Biochemist: The target is an ArsC/Spx/MgsR family protein from Streptomyces, possibly one domain of the full protein. Members of this family share a thioredoxin-like fold.
Target sequence: MEIWINPACSKCRSALTLLDAEGADYTVRRYLEDVPSEDEIREVLGRLGLEPWDITRTSDALAKETGVRDLPREETDGARARWIAHLAAHPKLIQRPIITAEDGTAVVARSEEAVRDALLRSGGAGRE
The binder is an 81-residue helical miniprotein.
Starting binder sequence: SEEEKIDEFDDLIDQLLYEAVDAGIKITEEELEEIVKELIKKGHTKEHLIKIIEYAKEHPEELKKYKNPSDLADLFLKVLQ

A model of the two together, with the target as the first chain:
Amino acid sequence: MEIWINPACSKCRSALTLLDAEGADYTVRRYLEDVPSEDEIREVLGRLGLEPWDITRTSDALAKETGVRDLPREETDGARARWIAHLAAHPKLIQRPIITAEDGTAVVARSEEAVRDALLRSGGAGRE
Amino acid sequence: SEEEKIDEFDDLIDQLLYEAVDAGIKITEEELEEIVKELIKKGHTKEHLIKIIEYAKEHPEELKKYKNPSDLADLFLKVLQ
């Protein structure tokens, strides 16, 4: 199980606290320091089953400053590529935390329920 | 718990952040979450936050007068009176 973390984000801290309390094994990706490539973002979107605009923090001031709000939200390869390139250039705009579970799926883990779902998908003694 | 209640507000916090940023207010998601946590502590509901969002959409020039989170929190309490 891998989790993409910004320590400044309260949802990230809450997710880690819950995983620790449950004794989960996980690796941390500090994605603002170890910036994901466009290919890594594309892969994570596939695991999420989401479009790039679904994981873009468009309400943030940086989104206004960089113009991501003006990008087209068309379900075409060209539009997706522009959003993915934007996220790779501006990783602060990536929604967090993102947990990639052991079954190869991912979730945007912004609630206790979402964190517990990712933990269940990662397997434990009770599931094996 | 308050953490579980704040999660229920996640979409509304995002909407309010969008309106505040669009109006030119310098506020972070974390700062706005703290304001909303205080509203929850005082017993305010999702319907109250919806009223704040509607006010923000209708009165962007009033929002521009508030340059820090604590002044914005005071505006929100005033709107709910």
């Amino acid at each position: 199980m891998e989790i993409w973390i910004n320590p400044a984000c309260s949802k990230c801290r809450s997710a880690l606290t819950l995983l620790d309390a449950e004794g989960a094994d996980y690796t941390v990706r500090r994605y603002l320091e170890d910036v994901p490539s466009e290919d890594e973002i594309r892969e994570v979107l596939g695991r999420l089953g989401l479009e790039p605009w679904d994981i873009t923090r468009t309400s943030d001031a940086l989104a206004k400053e960089t113009g991501v709000r003006d990008l087209p939200r068309e379900e075409t390869d060209g539009a997706r590529a522009r959003w993915i390139a934007h996220l790779a250039a501006h990783p602060k705009l990536i929604q967090r935390p993102i947990i990639t579970a052991e079954d190869g799926t991912a979730v945007v883990a912004r609630s206790e329920e979402a964190v517990r779902d990712a933990l269940l998908r990662s397997g434990g003694a009770g599931r094996e | 718990s308050e953490e579980e209640k704040i999660d229920e507000f996640d979409d509304l916090i995002d909407q309010l952040l969008y309106e505040a940023v669009d109006a030119g207010i310098k506020i972070t998601e974390e700062e706005l979450e703290e304001i909303v946590k205080e509203l929850i502590k005082k017993g305010h509901t999702k319907e109250h936050l919806i009223k704040i969002i509607e006010y923000a959409k209708e009165h962007p020039e009033e929002l521009k007068k508030y340059k820090n989170p604590s002044d914005l929190a005071d505006l929100f309490l005033k709107v709910l009176q």
What does the site look like?

Structural biologist: It is rich in positive charge. The target offers Lys11 and Arg13 on one helix, Arg57 and Ser59 in a loop, Lys64 and Arg69 on helices, and Arg96 and Arg110 in loops. Small patches such as Ala61 and Leu18 lie between them. The binder meets this surface with its first two helices, which carry many acids. Everything here, poses and outcomes alike, is computed by a model, and none of it has been measured.

Biochemist: The first candidate has two substitutions on helix 1: leucine in place of Ile6 and tryptophan in place of Tyr18. What do the old residues touch?

Structural biologist: Ile6 has no steady contact with the target, while Tyr18 lies against the target's Ser59 and Arg69. Predicted affinity rises, so both substitutions carry forward into the parent. Trp18 keeps the old contacts and adds the target's Thr58, while Leu6 still touches nothing steadily. The gain in contact is modest, and the pair can't be separated here, so the cause stays open.

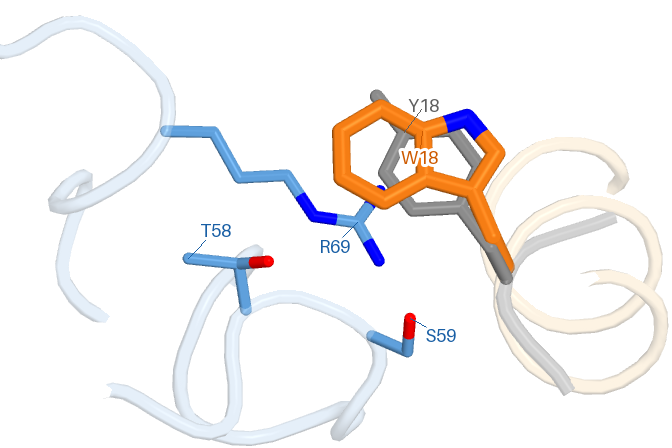
Tryptophan in place of the binder's Tyr18, with the old side chain in gray, the new one in orange and the target's Thr58, Ser59 and Arg69 in blue. Only one of the repeated predictions is pictured each time, with dashes for its possible hydrogen bonds; the text goes by what most predictions agree on, which may be fewer bonds.

Biochemist: Next, asparagine in place of Leu17 on helix 1, together with alanine in place of Glu29 on helix 2. Leu17 rests on the target's Ser59, and Glu29 forms salt bridges with its Arg57, Arg96 and Arg110.

Structural biologist: This candidate is much less likely to bind, by the model, and the parent stands. The complex is no longer placed confidently, so there are no new contacts to read. Alanine can't pair with three arginines, which probably matters, but the asparagine may share the blame.

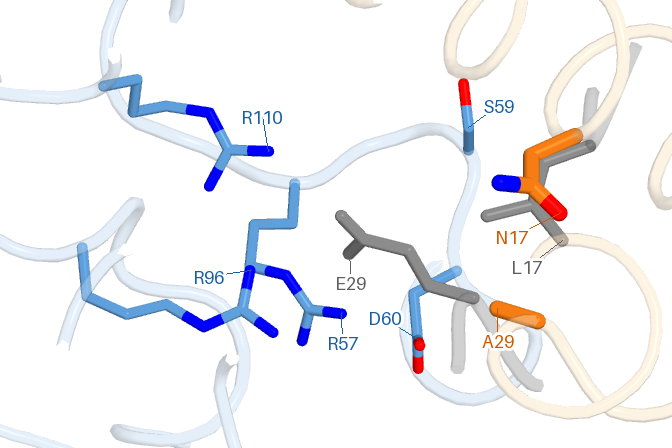
Asparagine in place of Leu17 and alanine in place of Glu29, laid onto the parent's pose, with the target's Arg57, Ser59, Asp60, Arg96 and Arg110.

Biochemist: What about a single substitution, alanine in place of Asp14 on helix 1?

Structural biologist: Asp14 hydrogen-bonds to the target's Ser59 twice over, through its side chain and through its backbone. With alanine, predicted affinity falls steeply and the parent is kept. The model finds no trustworthy pose. Alanine has no polar group to replace the side-chain bond, and that is the likely reason.

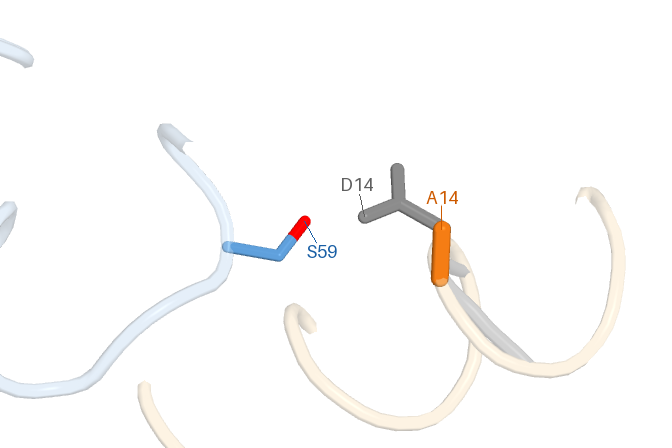
Alanine in place of Asp14, laid onto the parent's pose, with the target's Ser59.

Biochemist: Then alanine in place of Val21 on helix 1, with arginine in place of Glu29. Val21 packs against the target's Ala61 and Lys64, and its backbone hydrogen-bonds to Lys64. Glu29 still holds its three arginines.

Structural biologist: The pair is expected to hurt badly, so neither substitution is kept. Again the pose is too uncertain to give contacts. Arginine would put a positive charge among the target's own arginines, and repulsion is a fair inference. How much the smaller residue at 21 adds is unknown.

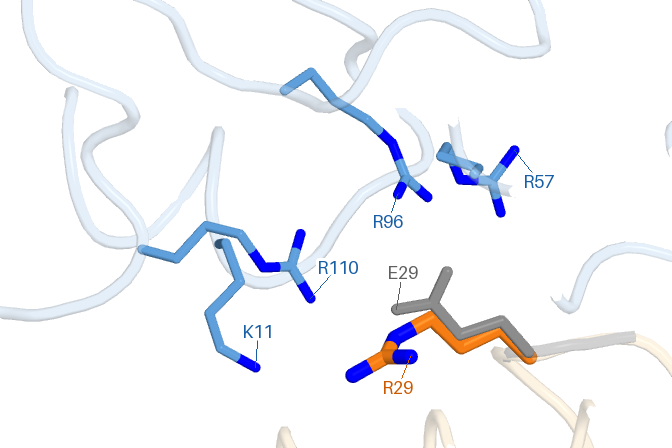
Arginine in place of Glu29, laid onto the parent's pose, with the target's Lys11, Arg57, Arg96 and Arg110.

Biochemist: Suppose the charge at 29 stays: aspartate in place of Glu29, plus alanine in place of Gly24 in the loop between the helices.

Structural biologist: Gly24 only grazes the target's Lys64, so the salt bridges of Glu29 are the larger stake. Predicted affinity drops sharply here too, and the parent is unchanged. No reliable pose emerges. Aspartate is one carbon shorter and may not reach the arginines as well, though the loop substitution could equally be at fault.

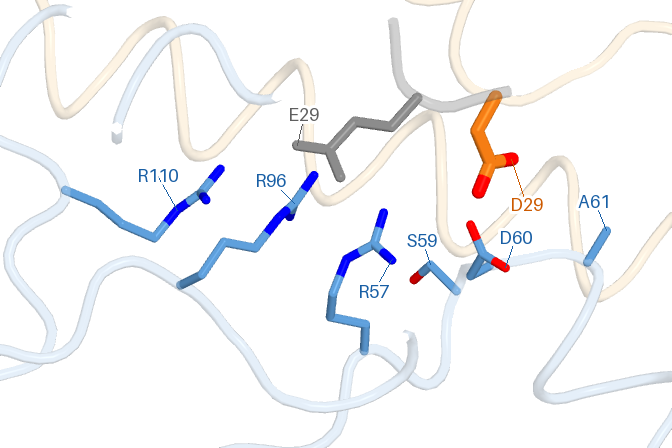
Aspartate in place of Glu29, laid onto the parent's pose, with the target's Arg57, Ser59, Asp60, Ala61, Arg96 and Arg110.

Biochemist: Now tryptophan in place of Asp7, on helix 1. Asp7 packs on the target's Lys11 and forms a salt bridge with it.

Structural biologist: Predicted affinity rises, and Trp7 joins Leu6 and Trp18 in the parent. The salt bridge is gone, but Trp7 spreads over the target's Lys11, Ser14, Leu18, Arg110, Ser111 and Glu112. Nearby, the binder's Glu3 gains a salt bridge with the target's Arg13, and Glu4 no longer sits close to the like-charged Glu112. A broad aromatic surface probably repays the lost charge pair.

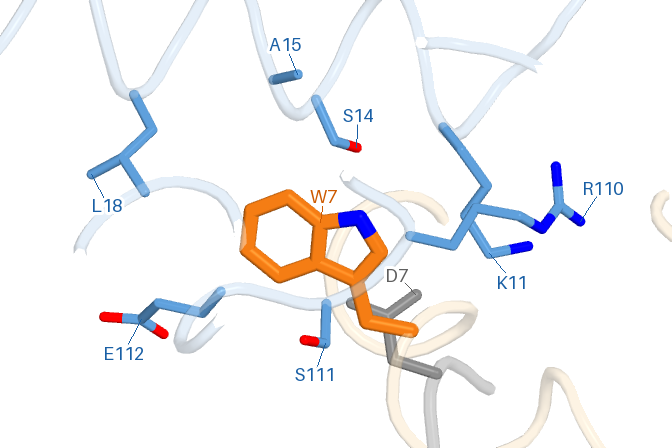
Tryptophan in place of Asp7, with the target's Lys11, Ser14, Ala15, Leu18, Arg110, Ser111 and Glu112.

Biochemist: Two trims on helix 1 follow: valine in place of Leu6 and glycine in place of Leu17.

Structural biologist: Leu6 brushes the target's Ser10 and Lys11, and Leu17 packs on its Ser59. The model expects much weaker binding, and the parent holds. There is no confident placement to inspect. Glycine removes the whole side chain at 17 and tends to loosen helices, so it is a reasonable suspect, but not a proven one.

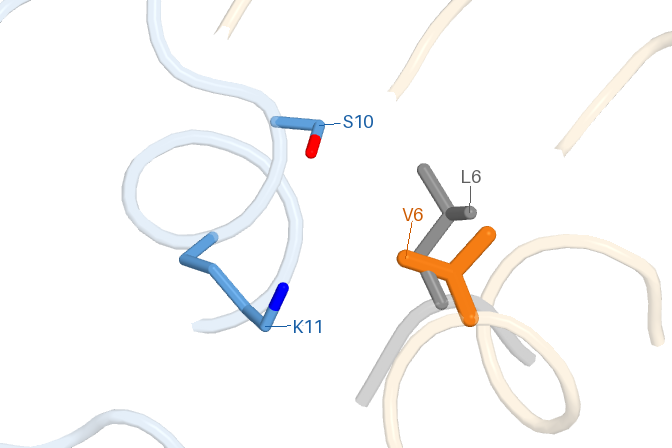
Valine in place of Leu6, with the target's Ser10 and Lys11.

Biochemist: And leucine in place of Asp10, with tyrosine in place of Leu17? Asp10 forms salt bridges with the target's Lys11 and Arg110.

Structural biologist: This is strongly unfavorable by prediction, and the parent remains. The pose is lost. Leucine can't answer two positive charges, which may explain much of the fall, but the bulkier residue at 17 changes at the same time.

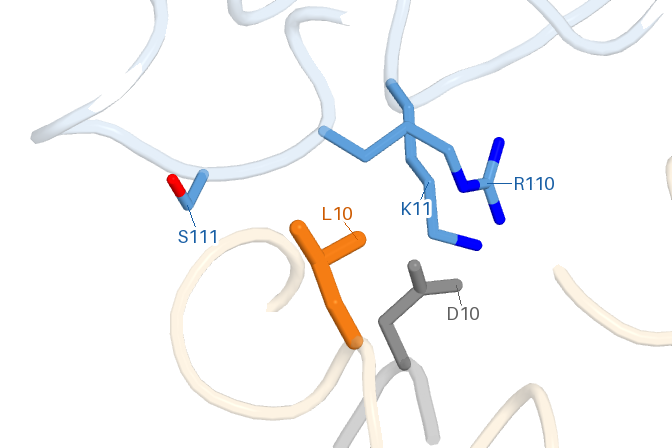
Leucine in place of Asp10, with the target's Lys11, Arg110 and Ser111.

Biochemist: On helix 2, glutamine in place of Glu33, alone. The two are nearly the same size.

Structural biologist: Glu33 hydrogen-bonds to the target's Ser10 and forms a salt bridge with its Lys11. Predicted affinity falls heavily, and Glu33 stays. No dependable contacts can be read for the glutamine. Since size hardly changes, the lost negative charge opposite Lys11 is the likely cause.

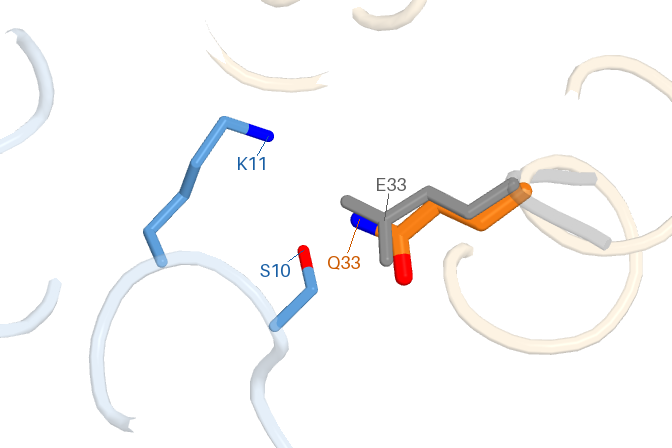
Glutamine in place of Glu33, laid onto the parent's pose, with the target's Ser10 and Lys11.

Biochemist: Glutamine in place of Glu3 and glutamate in place of Leu6, both near the start of helix 1. Glu3 packs on the target's Ser10 and pairs with its Arg13.

Structural biologist: The candidate is far less likely to bind, by the model, so the parent carries on. Its pose is not confident. Leu6 has only light contact with the target, so the contacts don't explain so large a fall, and the two substitutions can't be told apart.

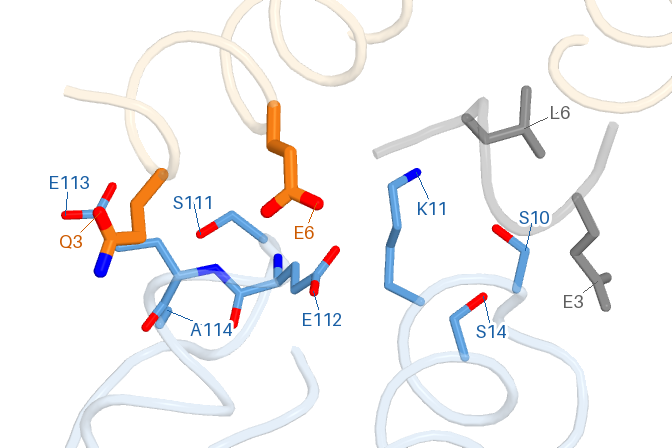
Glutamine in place of Glu3 and glutamate in place of Leu6, laid onto the parent's pose, with the target's Ser10, Lys11, Ser14, Ser111, Glu112, Glu113 and Ala114.

Biochemist: What of methionine in place of Leu17 and tyrosine in place of Glu29?

Structural biologist: Leu17 packs on the target's Ser59, and Glu29 pairs with the three arginines. Together the changes are expected to hurt a great deal, and the parent is retained. This time there are contacts to read. Met17 still packs on Ser59, while Tyr29 manages only a hydrogen bond to Arg110. The binder's Glu3 also loses Arg13. Replacing a charged group with a neutral one at 29 is the likelier problem, though the pair leaves doubt.

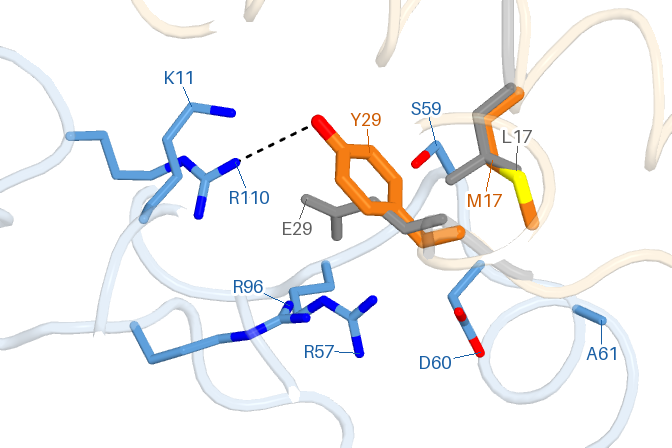
Methionine in place of Leu17 and tyrosine in place of Glu29, with the target's Lys11, Arg57, Ser59, Asp60, Ala61, Arg96 and Arg110.

Biochemist: Both tryptophans change in the next candidate: glutamate in place of Trp7 and lysine in place of Trp18. Trp7 covers its six target residues, and Trp18 packs on Thr58, Ser59 and Arg69.

Structural biologist: Predicted affinity collapses, and both tryptophans stay in the parent. The model can't settle on a pose. Two broad aromatic surfaces disappear at once, and Lys18 would bring positive charge near the target's Arg69. Either could contribute.

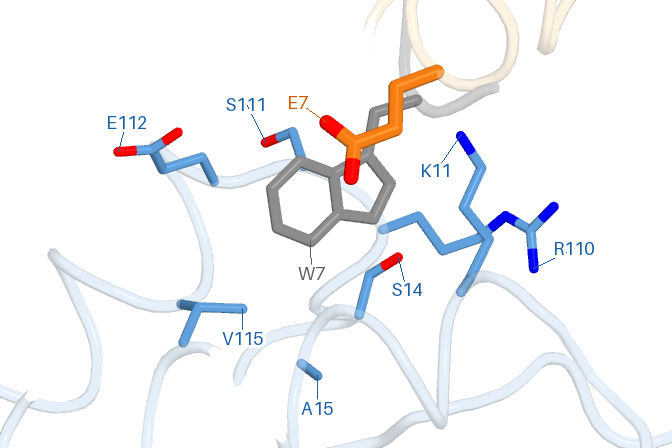
Glutamate in place of Trp7, with the target's Lys11, Ser14, Ala15, Arg110, Ser111, Glu112 and Val115.

Biochemist: A gentler pair, then: tyrosine in place of Trp7 and serine in place of Asp14.

Structural biologist: Trp7 has its wide footprint, and Asp14 its two bonds to Ser59. The prediction is again much weaker binding, with no change to the parent. Tyr7 keeps the target's Lys11, Ser14, Arg110 and Ser111 but loses Leu18 and Glu112. Ser14 of the binder keeps the backbone bond to Ser59 and loses the side-chain one. Smaller reach at both positions fits the result, without showing which matters more.

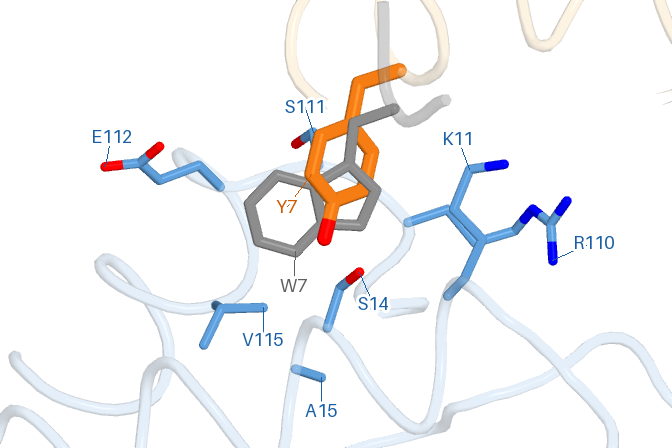
Tyrosine in place of Trp7, with the target's Lys11, Ser14, Ala15, Arg110, Ser111, Glu112 and Val115.

Biochemist: Isoleucine in place of Leu6, and glutamate in place of Trp18. The acid would sit near the target's Arg69.

Structural biologist: Trp18 packs on Arg69 as well as Thr58 and Ser59, while Leu6 makes only glancing contact. The candidate is less likely to bind, by the model, a plain loss rather than a collapse, and the parent stays. Glu18 packs only on Ser59 and makes no salt bridge with Arg69; the binder's Asp22 makes one instead. Glu3 loses its link to Arg13. The smaller footprint at 18 may contribute, but Ile6 changes too.

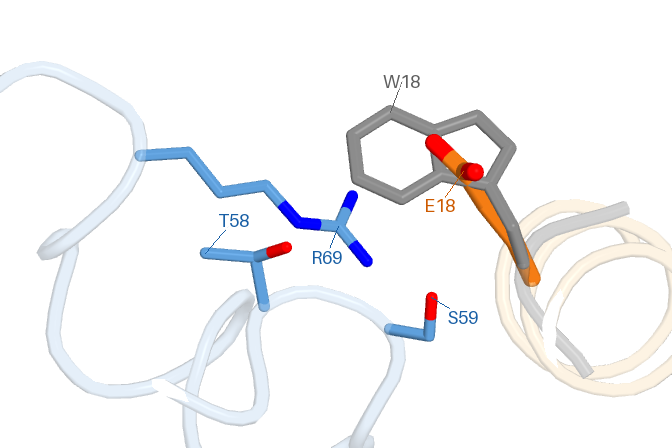
Glutamate in place of Trp18, with the target's Thr58, Ser59 and Arg69.

Biochemist: Leucine in place of Glu29, with nothing else altered?

Structural biologist: That puts the three salt bridges, to the target's Arg57, Arg96 and Arg110, to a clean test. Predicted affinity falls drastically, and Glu29 is kept. Leu29 just skims Arg57 and Arg96, and a new hydrogen bond from Trp7 to the target's Ser14 doesn't make up for it. A greasy side chain can't satisfy arginines, which is the probable reason.

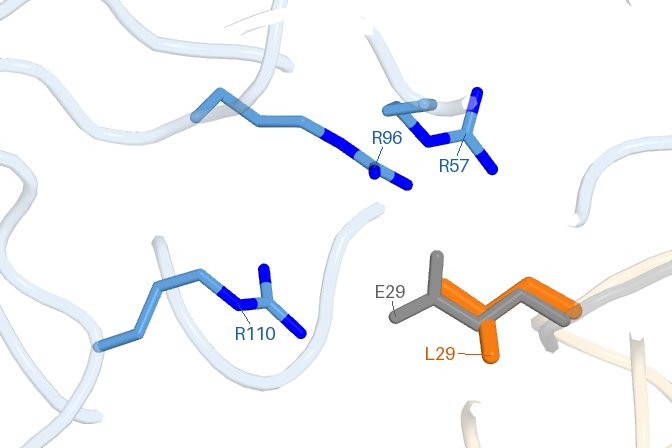
Leucine in place of Glu29, with the target's Arg57, Arg96 and Arg110.

Biochemist: Back at the start of helix 1: aspartate in place of Glu3 and methionine in place of Leu6.

Structural biologist: Glu3 has its salt bridge with Arg13 and packs on Ser10, and Leu6 touches the target lightly. Predicted affinity is essentially unchanged, so the parent isn't replaced. Asp3 loses the salt bridge and just meets the target's Ser14, Met6 grazes Lys11, and Trp7 gives up Leu18. Those contacts seem to count for little, perhaps because they lie at the margin.

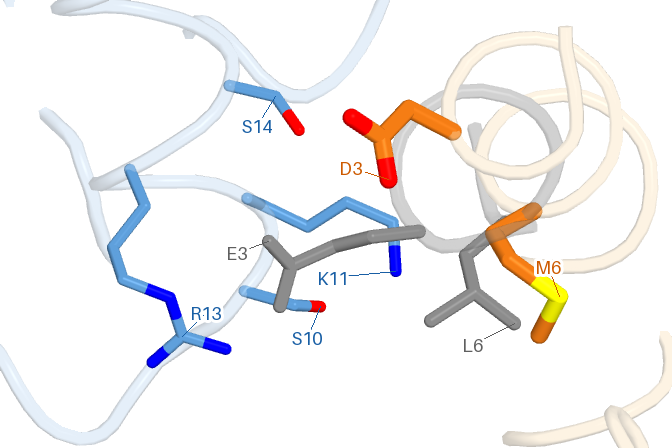
Aspartate in place of Glu3 and methionine in place of Leu6, with the target's Ser10, Lys11, Arg13 and Ser14.

Biochemist: Glutamine in place of Trp7 and serine in place of Val21. Val21 packs on the target's Asp60, Ala61 and Lys64, with its backbone bonded to Lys64.

Structural biologist: The model predicts a severe loss, and the parent is untouched. Gln7 makes no steady contact, so the whole Trp7 footprint is gone. Ser21 does find partners: its side chain hydrogen-bonds to Arg69 and to the backbone of Ser59, and the backbone bond to Lys64 survives. Losing the aromatic surface at 7 is the likelier cause, though not an isolated one.

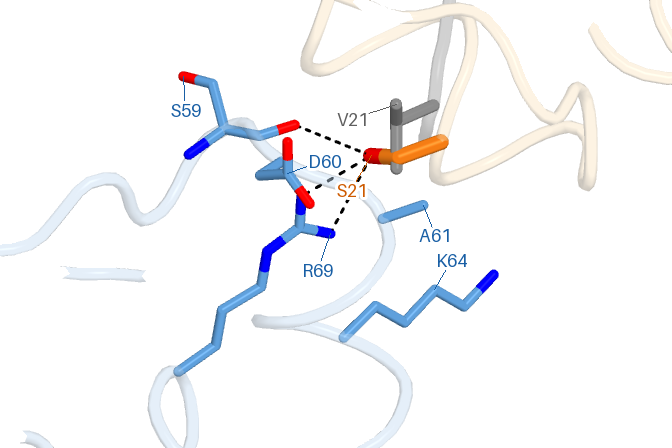
Serine in place of Val21, with the target's Ser59, Asp60, Ala61, Lys64 and Arg69.

Biochemist: Valine in place of Glu3, alone, which takes the charge away from Arg13.

Structural biologist: Predicted affinity stays level, and the parent keeps Glu3. Val3 only grazes the target's Ser14, and the salt bridge is gone. The model apparently gives that charge pair little weight.

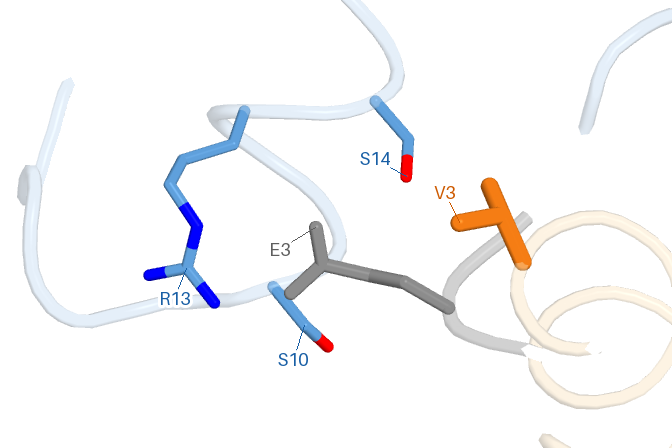
Valine in place of Glu3, with the target's Ser10, Arg13 and Ser14.

Biochemist: And alanine in place of Trp18, also alone?

Structural biologist: Trp18 packs on the target's Thr58, Ser59 and Arg69. The model sees about the same affinity, so the parent keeps its tryptophan. Ala18 barely reaches Ser59, and the backbone bonds from Asp14 to Ser59 and from Asp22 to Lys64 are lost. Asp22 gains a salt bridge with Arg69, which may offset those losses.

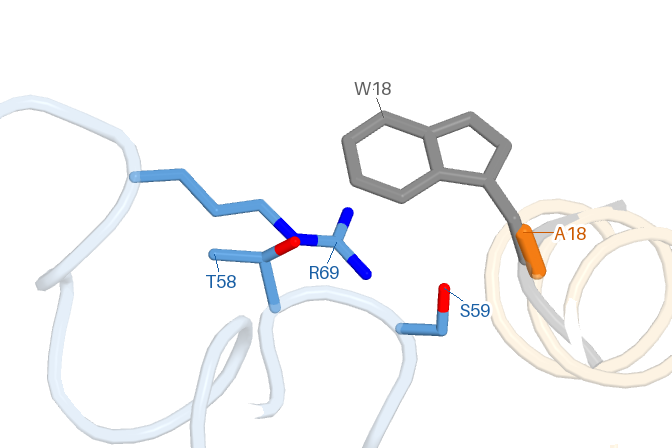
Alanine in place of Trp18, with the target's Thr58, Ser59 and Arg69.

Biochemist: Which design is best overall?

Structural biologist: The parent with Leu6, Trp7 and Trp18, and every other position as in the start. Its predicted affinity is far above that of the starting design, and its modelled interface is confident.
Best design: SEEEKLWEFDDLIDQLLWEAVDAGIKITEEELEEIVKELIKKGHTKEHLIKIIEYAKEHPEELKKYKNPSDLADLFLKVLQ

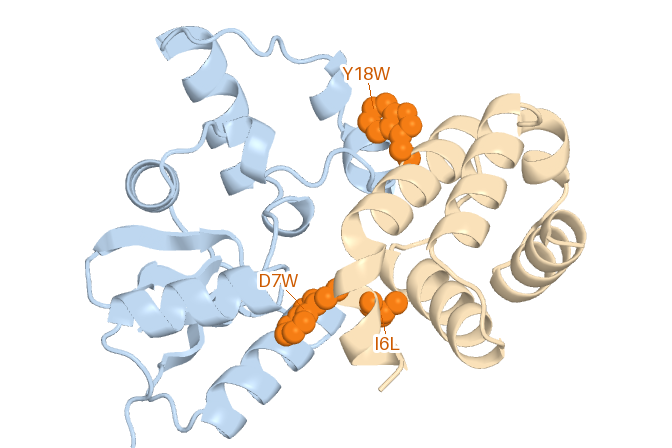
The whole final complex, with the target in pale blue, the binder in pale orange and the side chains that differ from the start as orange spheres.

Biochemist: So what does this target want from a binder?

Structural biologist: Above all, the predictions favor acids placed against its positive charges. On helix 2, Glu29 faces Arg57, Arg96 and Arg110, and Glu33 faces Lys11. Single substitutions show that leucine at 29 and glutamine at 33 are both very costly, so the charge looks essential. Aspartate at 29 also fares badly, but only alongside a loop change. On helix 1, Asp14 should keep its side-chain bond to Ser59, since alanine alone is ruinous. Asp10, between Lys11 and Arg110, probably belongs with these, though it is tested only in a pair.

Position 7 favors a large aromatic. Tryptophan helps on its own, while tyrosine, glutamine and glutamate all fare badly, each with a second substitution present. Leu17 and Val21 look best left as modest hydrophobic residues against Ser59 and Ala61, but every change there comes in a pair, so that advice is tentative.

Other positions are more forgiving. Glu3 can become valine at no predicted cost, and Trp18 can become alanine, so neither seems to carry the interface. Position 6 accepts methionine alongside Asp3, while its other losses are tangled with partner changes. What to avoid is clearest at 29 and 33: don't neutralize an acid that faces the target's arginines or lysine, and don't expect a new contact elsewhere to pay for it.